Binding the helices and sheet edge of ribosome-binding factor A

The chemical problem at this site is a mixed surface: exposed hydrophobic side chains lie among acidic, basic and small polar ones, spread over helices, strands and loops. The target is ribosome-binding factor A from Spirochaetota, and the binder is an 84-residue, three-helix minibinder. All structures and binding effects here are computed, not measured.

Target sequence: MNEIRLKRVESLIRDKVSSLIMMGEVKDPRVDSTITLTRVKAAGDLASARVWVSSFGGEEATQRAVKGLNNAAGFIQSRLGKEIHMRNTPKLYFSADNSIREGLMVNQLIDEVVSSTSHEDDGVN

Starting binder: GIEREMRRLQALSDEGIALAGRGPHSPEFRRAYRRRFRPALRRGLRRLARELRRRREAGEPVSELADFLAMMLRQAQFLAFLAR

Co-folded model of the target and the binder:
């Protein structure tokens, strides 16, 4: 699978899993709308994908979210399979992303916000 | 100030997600997104990003604001996806 196709699959996984979380379809009480999926990395053969998560509530809330998402991973995989046109749906592994809390990604976050909200000099500030 | 803006953005995002849940990709949601959610979220996100930059440059604590901004950015991206 080439890099462009792999990145498309990773984006699709992030979007669909985010949708399940935001719509309240994951029924684990540790999973709610404070959760952010920060990165997805799928194996080249799509047998598995790692999904990094953060929660607004800090490190403890993030660890709870990771436990809830891994507990629901089979359900999430099943729902993802219905929406992705692939031979096999990747098995999902959720991990905490502490990079923002540790200050390692603050500039990147600022740049992403500016980029995603500024398409032309006539845009909203 | 910033705390009020954070509350305002969270309320706006919650309202958008609830409306989208009644009909993702619907003409009703697409219109509300274009007219109300997108411009307000863009303004708020940029304001928070400016404050985050200011705090970082001043050596002030950043972690809570950065976590909130990251969460809100992804919620805004999710709403944009549902409005396609």
């Amino acid at each position: 699978m080439n890099e462009i196709r792999l990145k498309r699959v990773e984006s699709l996984i992030r979007d669909k899993v985010s949708s399940l979380i935001m719509m309240g379809e994951v029924k684990d009480p540790r999973v709610d709308s404070t959760i952010t999926l920060t990165r997805v990395k799928a194996a080249g053969d799509l047998a598995s994908a790692r999904v990094w998560v953060s929660s607004f509530g800090g490190e403890e809330a993030t660890q709870r979210a990771v436990k809830g998402l891994n507990n629901a991973a089979g359900f999430i995989q099943s729902r993802l399979g219905k929406e992705i046109h692939m031979r096999n749906t990747p098995k999902l592994y959720f991990s905490a992303d502490n990079s923002i809390r540790e200050g390692l990604m603050v500039n990147q976050l600022i740049d992403e916000v500016v980029s995603s909200t500024s398409h032309e000099d006539d845009g909203v500030n | 100030g910033i705390e009020r803006e954070m509350r305002r953005l969270q309320a706006l995002s919650d309202e958008g997600i609830a409306l989208a849940g009644r009909g993702p990709h619907s003409p009703e949601f697409r219109r509300a997104y274009r007219r109300r959610f997108r411009p307000a979220l863009r303004r708020g996100l940029r304001r928070l990003a400016r404050e985050l930059r200011r705090r970082r440059e001043a050596g002030e604590p950043v972690s809570e604001l950065a976590d909130f901004l990251a969460m809100m950015l992804r919620q805004a991206q999710f709403l944009a996806f549902l409005a396609r």

Each variant is built on, and compared with, the best design so far, called the incumbent. Mutated residues always belong to the binder, and the partners they touch belong to the target.

1. R42S shortens a helix 2 arginine that rests on T117 and hydrogen-bonds to its backbone. Predicted binding is weakened relative to the incumbent. The variant cannot be placed reliably, but serine is probably too short to keep those contacts.

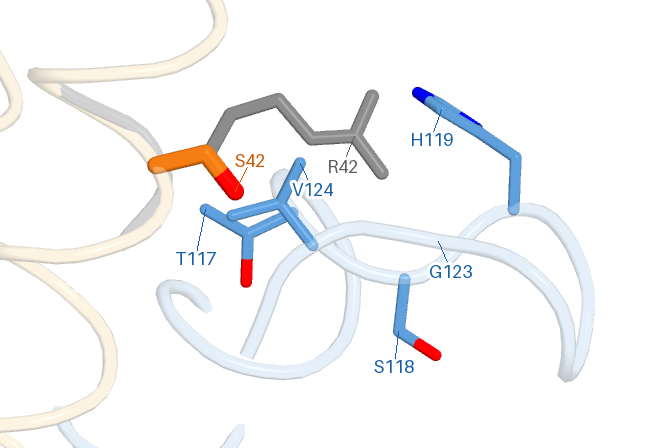
R42S overlaid on the earlier pose near target T117 and S118, with the old side chain gray, the new one orange and target residues blue. The close-ups each come from a single predicted structure, whose polar contacts are dashed; some don't hold up in repeat predictions, and the text doesn't count them.

2. R74Q replaces a helix 3 arginine that touches T36 and forms a salt bridge with E112, close to the positive R14. This form is predicted to grip the target far more tightly and becomes the incumbent. Q74 still touches T36 and hydrogen-bonds to the strand backbone at I35 and L37. Satisfying that backbone and relieving charge repulsion apparently outweigh the lost salt bridge.

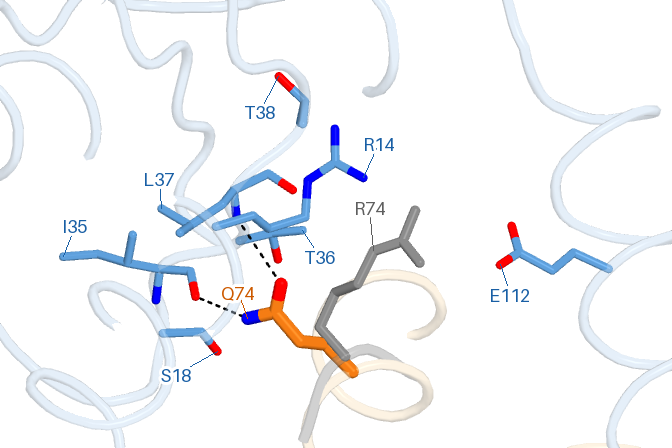
R74Q among target R14, I35, T36, L37 and E112.

3. R46M removes a helix 2 arginine that lies against T117 and hydrogen-bonds to it. The mutation is predicted to be neutral for binding and is not kept. M46 meets N107 and I110 in a different pose, so new packing may offset the lost bonds.

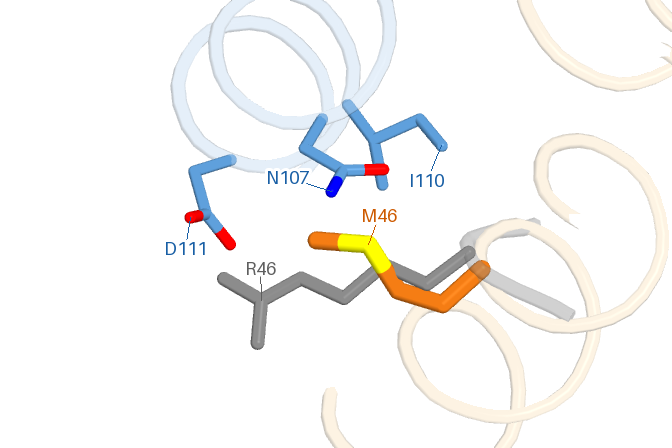
R46M near target N107 and I110, with the old binder overlaid on the new pose.

4. A49R and A70G replace alanines that touch V113 from helix 2 and L109 from helix 3, respectively. Computed binding is judged far worse, and no dependable pose emerges. Arginine may crowd a tight contact, and glycine may loosen its helix, but the effects cannot be separated.

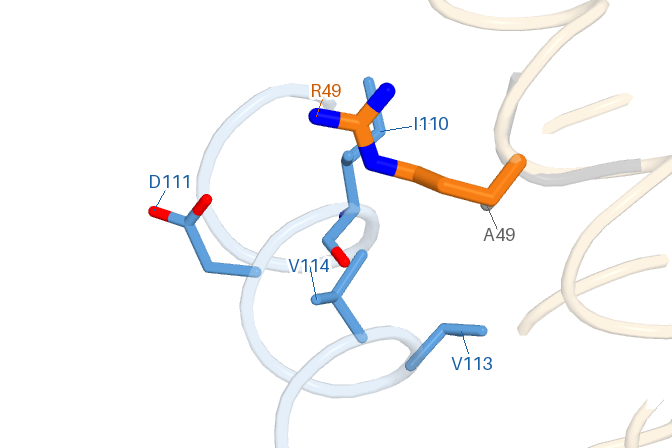
A49R overlaid on the earlier pose near target I110, V113 and V114.

5. R34L and R53A alter helix 2, where R34 hydrogen-bonds to the N125 backbone and R53 leans on I110. So edited, the binder is expected to bind less strongly. The pose shifts, L34 only grazes V124, and A53 has no lasting partner. Either lost contact could matter.

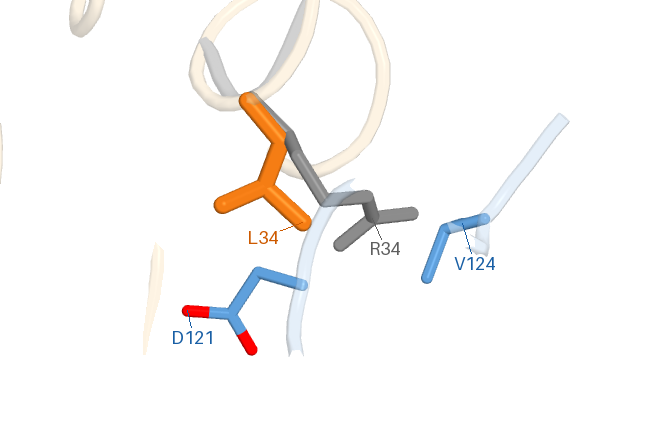
R34L near target D121 and V124, with the old binder overlaid on the new pose.

6. R42I and L73Q change the arginine that engages T117 and now E120, and a helix 3 leucine lying on E112 and V113. Following these mutations, the modelled complex shows severely impaired binding. Its geometry is uncertain, but isoleucine cannot replace arginine's polar bonds, and glutamine probably covers V113 poorly.

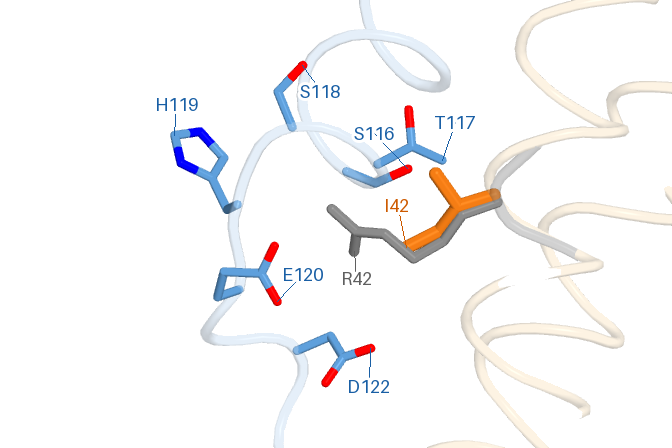
R42I overlaid on the earlier pose near target T117 and E120.

7. L45M swaps the helix 2 leucine that sits against T117. Predicted binding is unchanged, so the incumbent stays. M45 brushes V113 and T117, while a few contacts elsewhere drop away. Another hydrophobic side chain of similar size seems acceptable here.

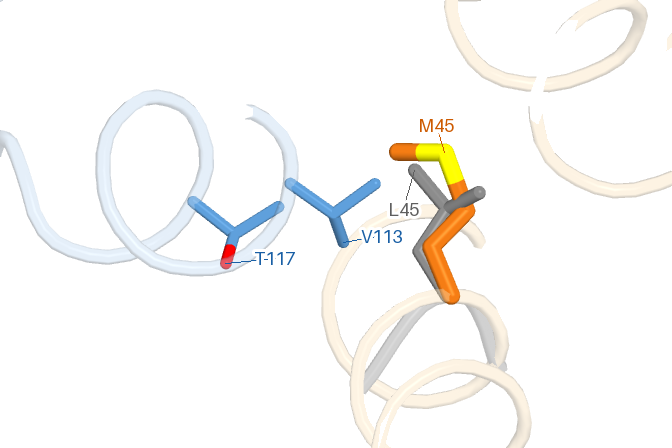
L45M beside target V113 and T117.

8. R38K and L69T affect a helix 2 salt bridge to D122 and helix 3 packing on L109 and V113. This form is predicted to grip about as tightly and is not carried forward. K38 hardly reaches D121, and T69 retains only L109, which suggests some tolerance at both positions.

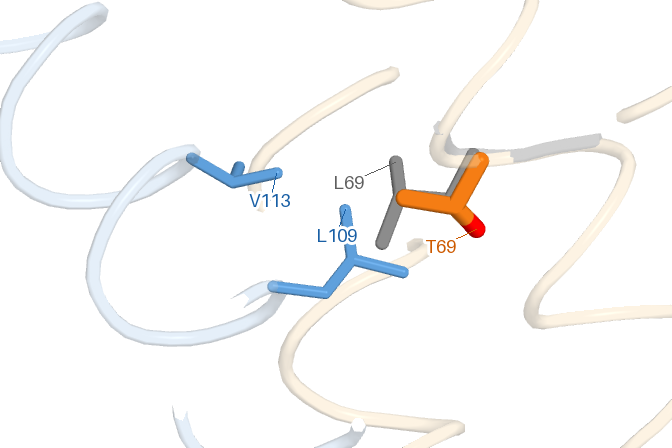
L69T beside target L109 and V113.

9. I17F and Y33K replace a helix 1 isoleucine touching M22 and a helix 2 tyrosine that hydrogen-bonds to D122 and rests on V124. The pair is predicted to be detrimental to binding. F17 keeps M22, whereas K33 makes no persistent contact. Losing the tyrosine is a plausible cause, though it is not tested alone.

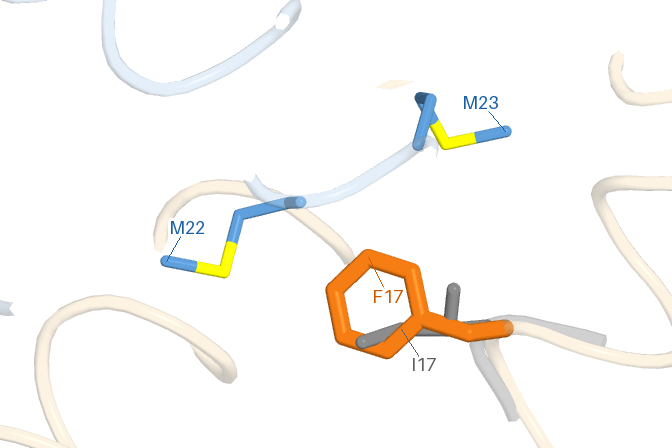
I17F beside target M22 and M23.

10. L45E puts an acid in place of the leucine against T117. Its computed binding is judged worse. E45 lies on V113, and binder L69 loses target L109. Since methionine is tolerated, the likely problem is a charge next to hydrophobic surface.

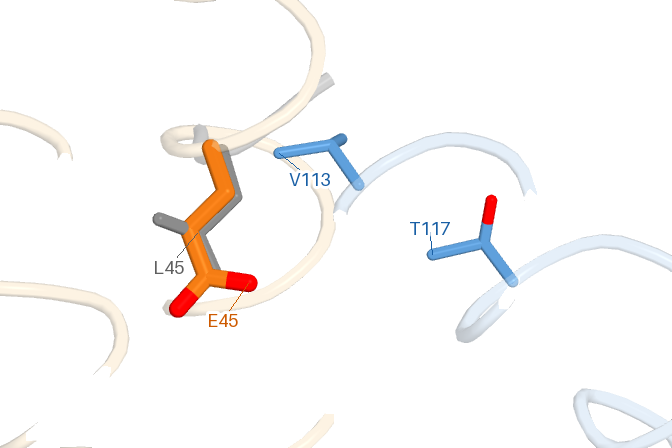
L45E beside target V113 and T117.

11. I17V and D67K trim the isoleucine on M22 and reverse the charge of a helix 3 aspartate that touches F56 and pairs with R101. With these mutations, the binder is expected to bind far less strongly. No trustworthy pose results. Lysine may repel R101, although the valine could contribute too.

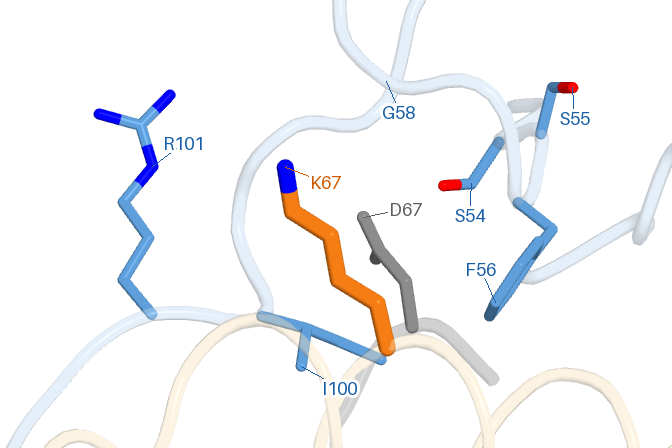
D67K near target F56, I100 and R101.

12. M6I and L73R change a helix 1 methionine touching F56 and the leucine on E112 and V113. The modelled complex then shows impaired binding. R73 keeps both partners and adds a salt bridge to E112, but binder I6 and E64 both lack the former contact with target F56. The new bridge apparently does not repay the pair's costs.

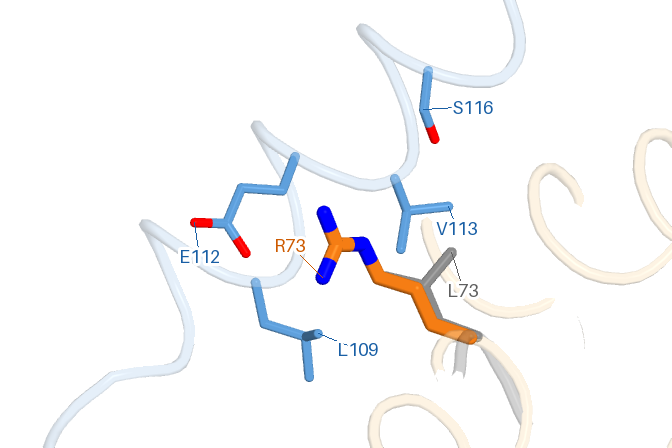
L73R among target L109, E112, V113 and S116.

13. G21Y adds a ring to helix 1 where glycine only skims M23. Predicted binding is weakened. Y21 rests on M23 and hydrogen-bonds to the M22 and M23 backbones, while binder D67 loses its packing against target R101. These contacts do not readily explain the decline.

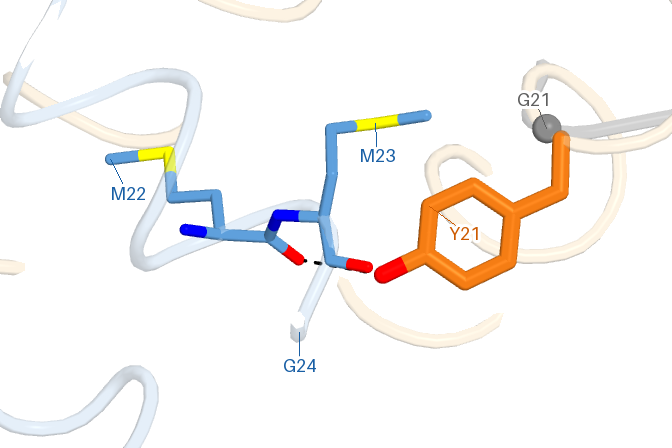
G21Y beside target M22, M23 and G24.

14. R38N and A66L replace the arginine paired with D122 and a helix 3 alanine in light contact with I100, V106 and L109. This form is predicted to grip far less tightly, and its placement is unresolved. Leucine may not fit the space at 66, though the lost charge at 38 could also matter.

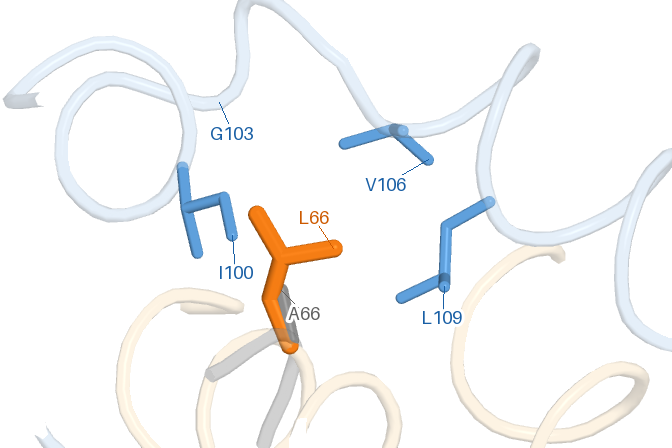
A66L among target I100, V106 and L109.

15. F68N and F78H exchange two helix 3 phenylalanines, the first on F56 and the second on S19, M22 and M23. Together they are predicted to be highly detrimental to binding. There is no reliable pose to inspect, but more polar side chains probably suit these largely hydrophobic patches poorly.

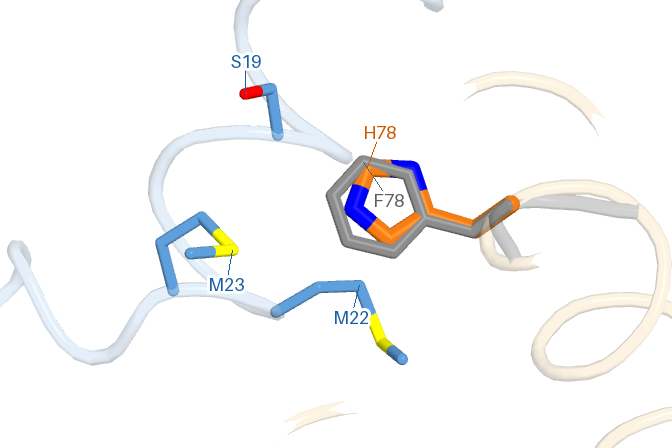
F78H overlaid on the earlier pose near target S19, M22 and M23.

16. G21R and F81R replace the glycine near M23 and a helix 3 phenylalanine with no regular partner. Computed binding is judged far better, and both join the incumbent. R21 lies along M23 and hydrogen-bonds to the M22 backbone. R81 forms a salt bridge with D15 and hydrogen-bonds to its backbone, S18 and S19. That polar network is an attractive explanation, especially as Y21 makes contacts like those of R21 without benefit, but neither arginine is tested alone.

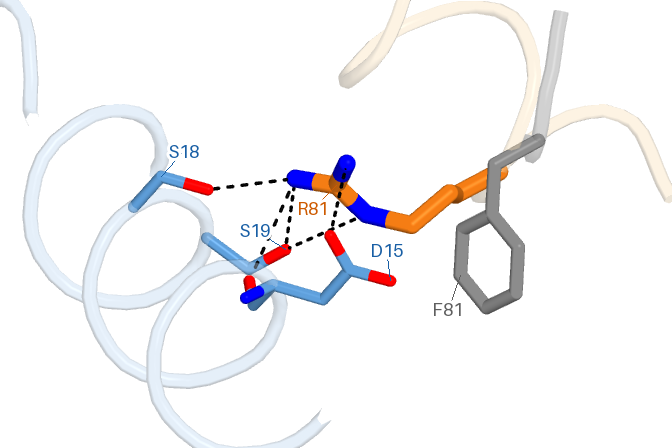
F81R beside target D15, S18 and S19.

17. Q74L and Q75N alter neighboring helix 3 glutamines. Q74 touches S18 and T36 and bonds to the I35 and L37 backbones, while Q75 bonds to the S33 backbone. The edited binder is expected to bind far less strongly, and no pose is convincing. Leucine's side chain cannot hydrogen-bond, and asparagine may fall short of its partner.

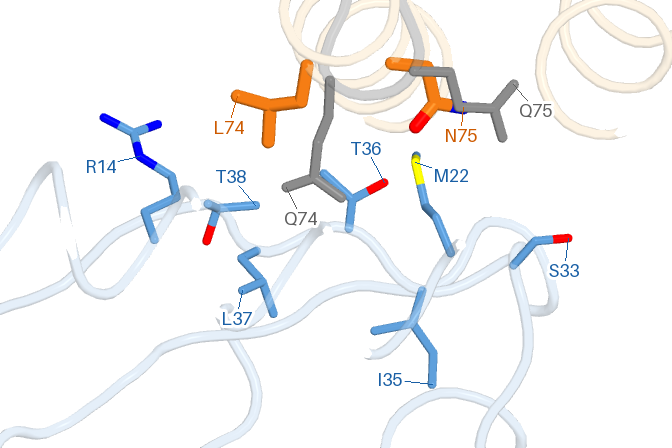
Q74L and Q75N near target S33, I35, T36 and L37.

18. D67L replaces the aspartate that now hydrogen-bonds to S54 and still pairs with R101. Following this mutation, the modelled complex shows improved binding, and the variant becomes the incumbent. L67 nestles against I100 and R101, and binder S63 gains a hydrogen bond to the target R101 backbone. Nonpolar packing seems to be worth more here than a salt bridge, which must compete with water.

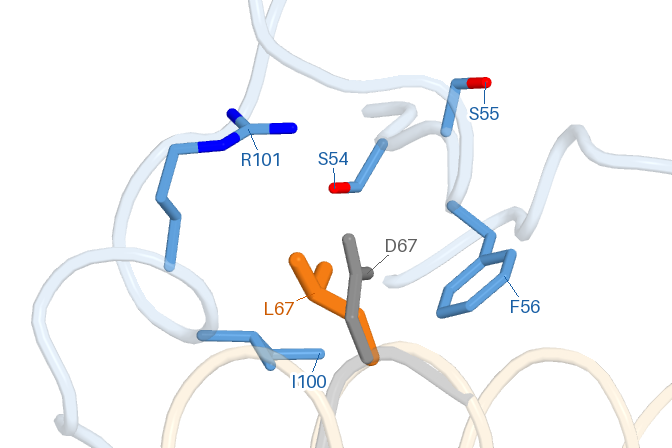
D67L among target S54, F56, I100 and R101.

19. A49W and R81Y replace the alanine against V113 and the arginine bonded to D15, S18 and S19. The pair is predicted to be strongly detrimental to binding, leaving the pose undetermined. Tryptophan may be too bulky, as suspected for arginine at 49, and tyrosine cannot supply the salt bridge.

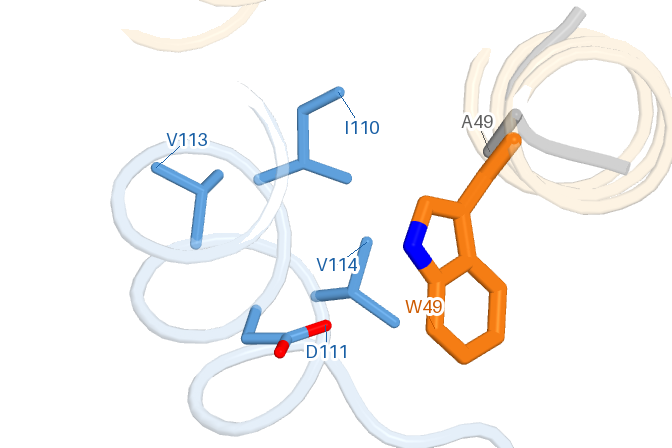
A49W near target I110, V113 and V114.

The best design overall is variant 18, carrying G21R, D67L, R74Q and F81R. Its predicted binding is far better than the starting binder's, and its interface is modelled with confidence.

Final binder: GIEREMRRLQALSDEGIALARRGPHSPEFRRAYRRRFRPALRRGLRRLARELRRRREAGEPVSELALFLAMMLQQAQFLARLAR

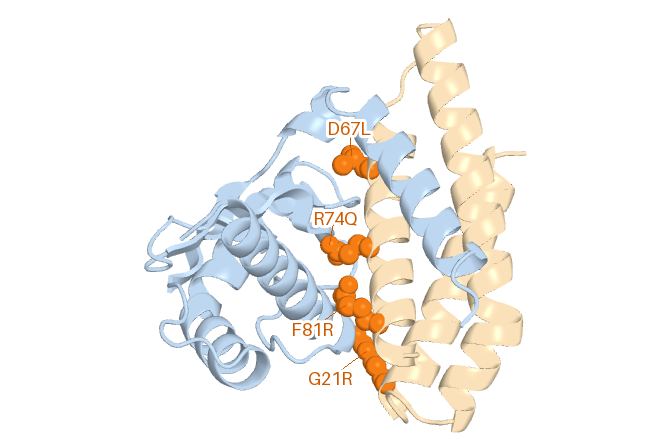
The whole final complex, with the target pale blue, the binder pale orange and side chains that differ from the start as orange spheres.

The predictions favor a binder that matches each patch separately. The clearest evidence, from single mutations, supports a neutral glutamine at binder position 74 to hydrogen-bond with the target strand, and leucine at 67 against target I100 and R101. Arginines at 21 and 81 are favored as a pair, reaching target M22 and M23 and the polar patch around D15.

Along the target's long helix, the predictions prefer arginine at binder position 42 and leucine or methionine at 45. Paired mutations suggest, less firmly, keeping alanines at binder positions 49, 66 and 70, hydrophobic F68, L73 and F78, and the reach of Q75. They disfavor an acid at 45 or tyrosine at 21, and probably a positive charge at 67 or bulk at 49 and 66. An added salt bridge or hydrogen bond does not by itself ensure better predicted binding.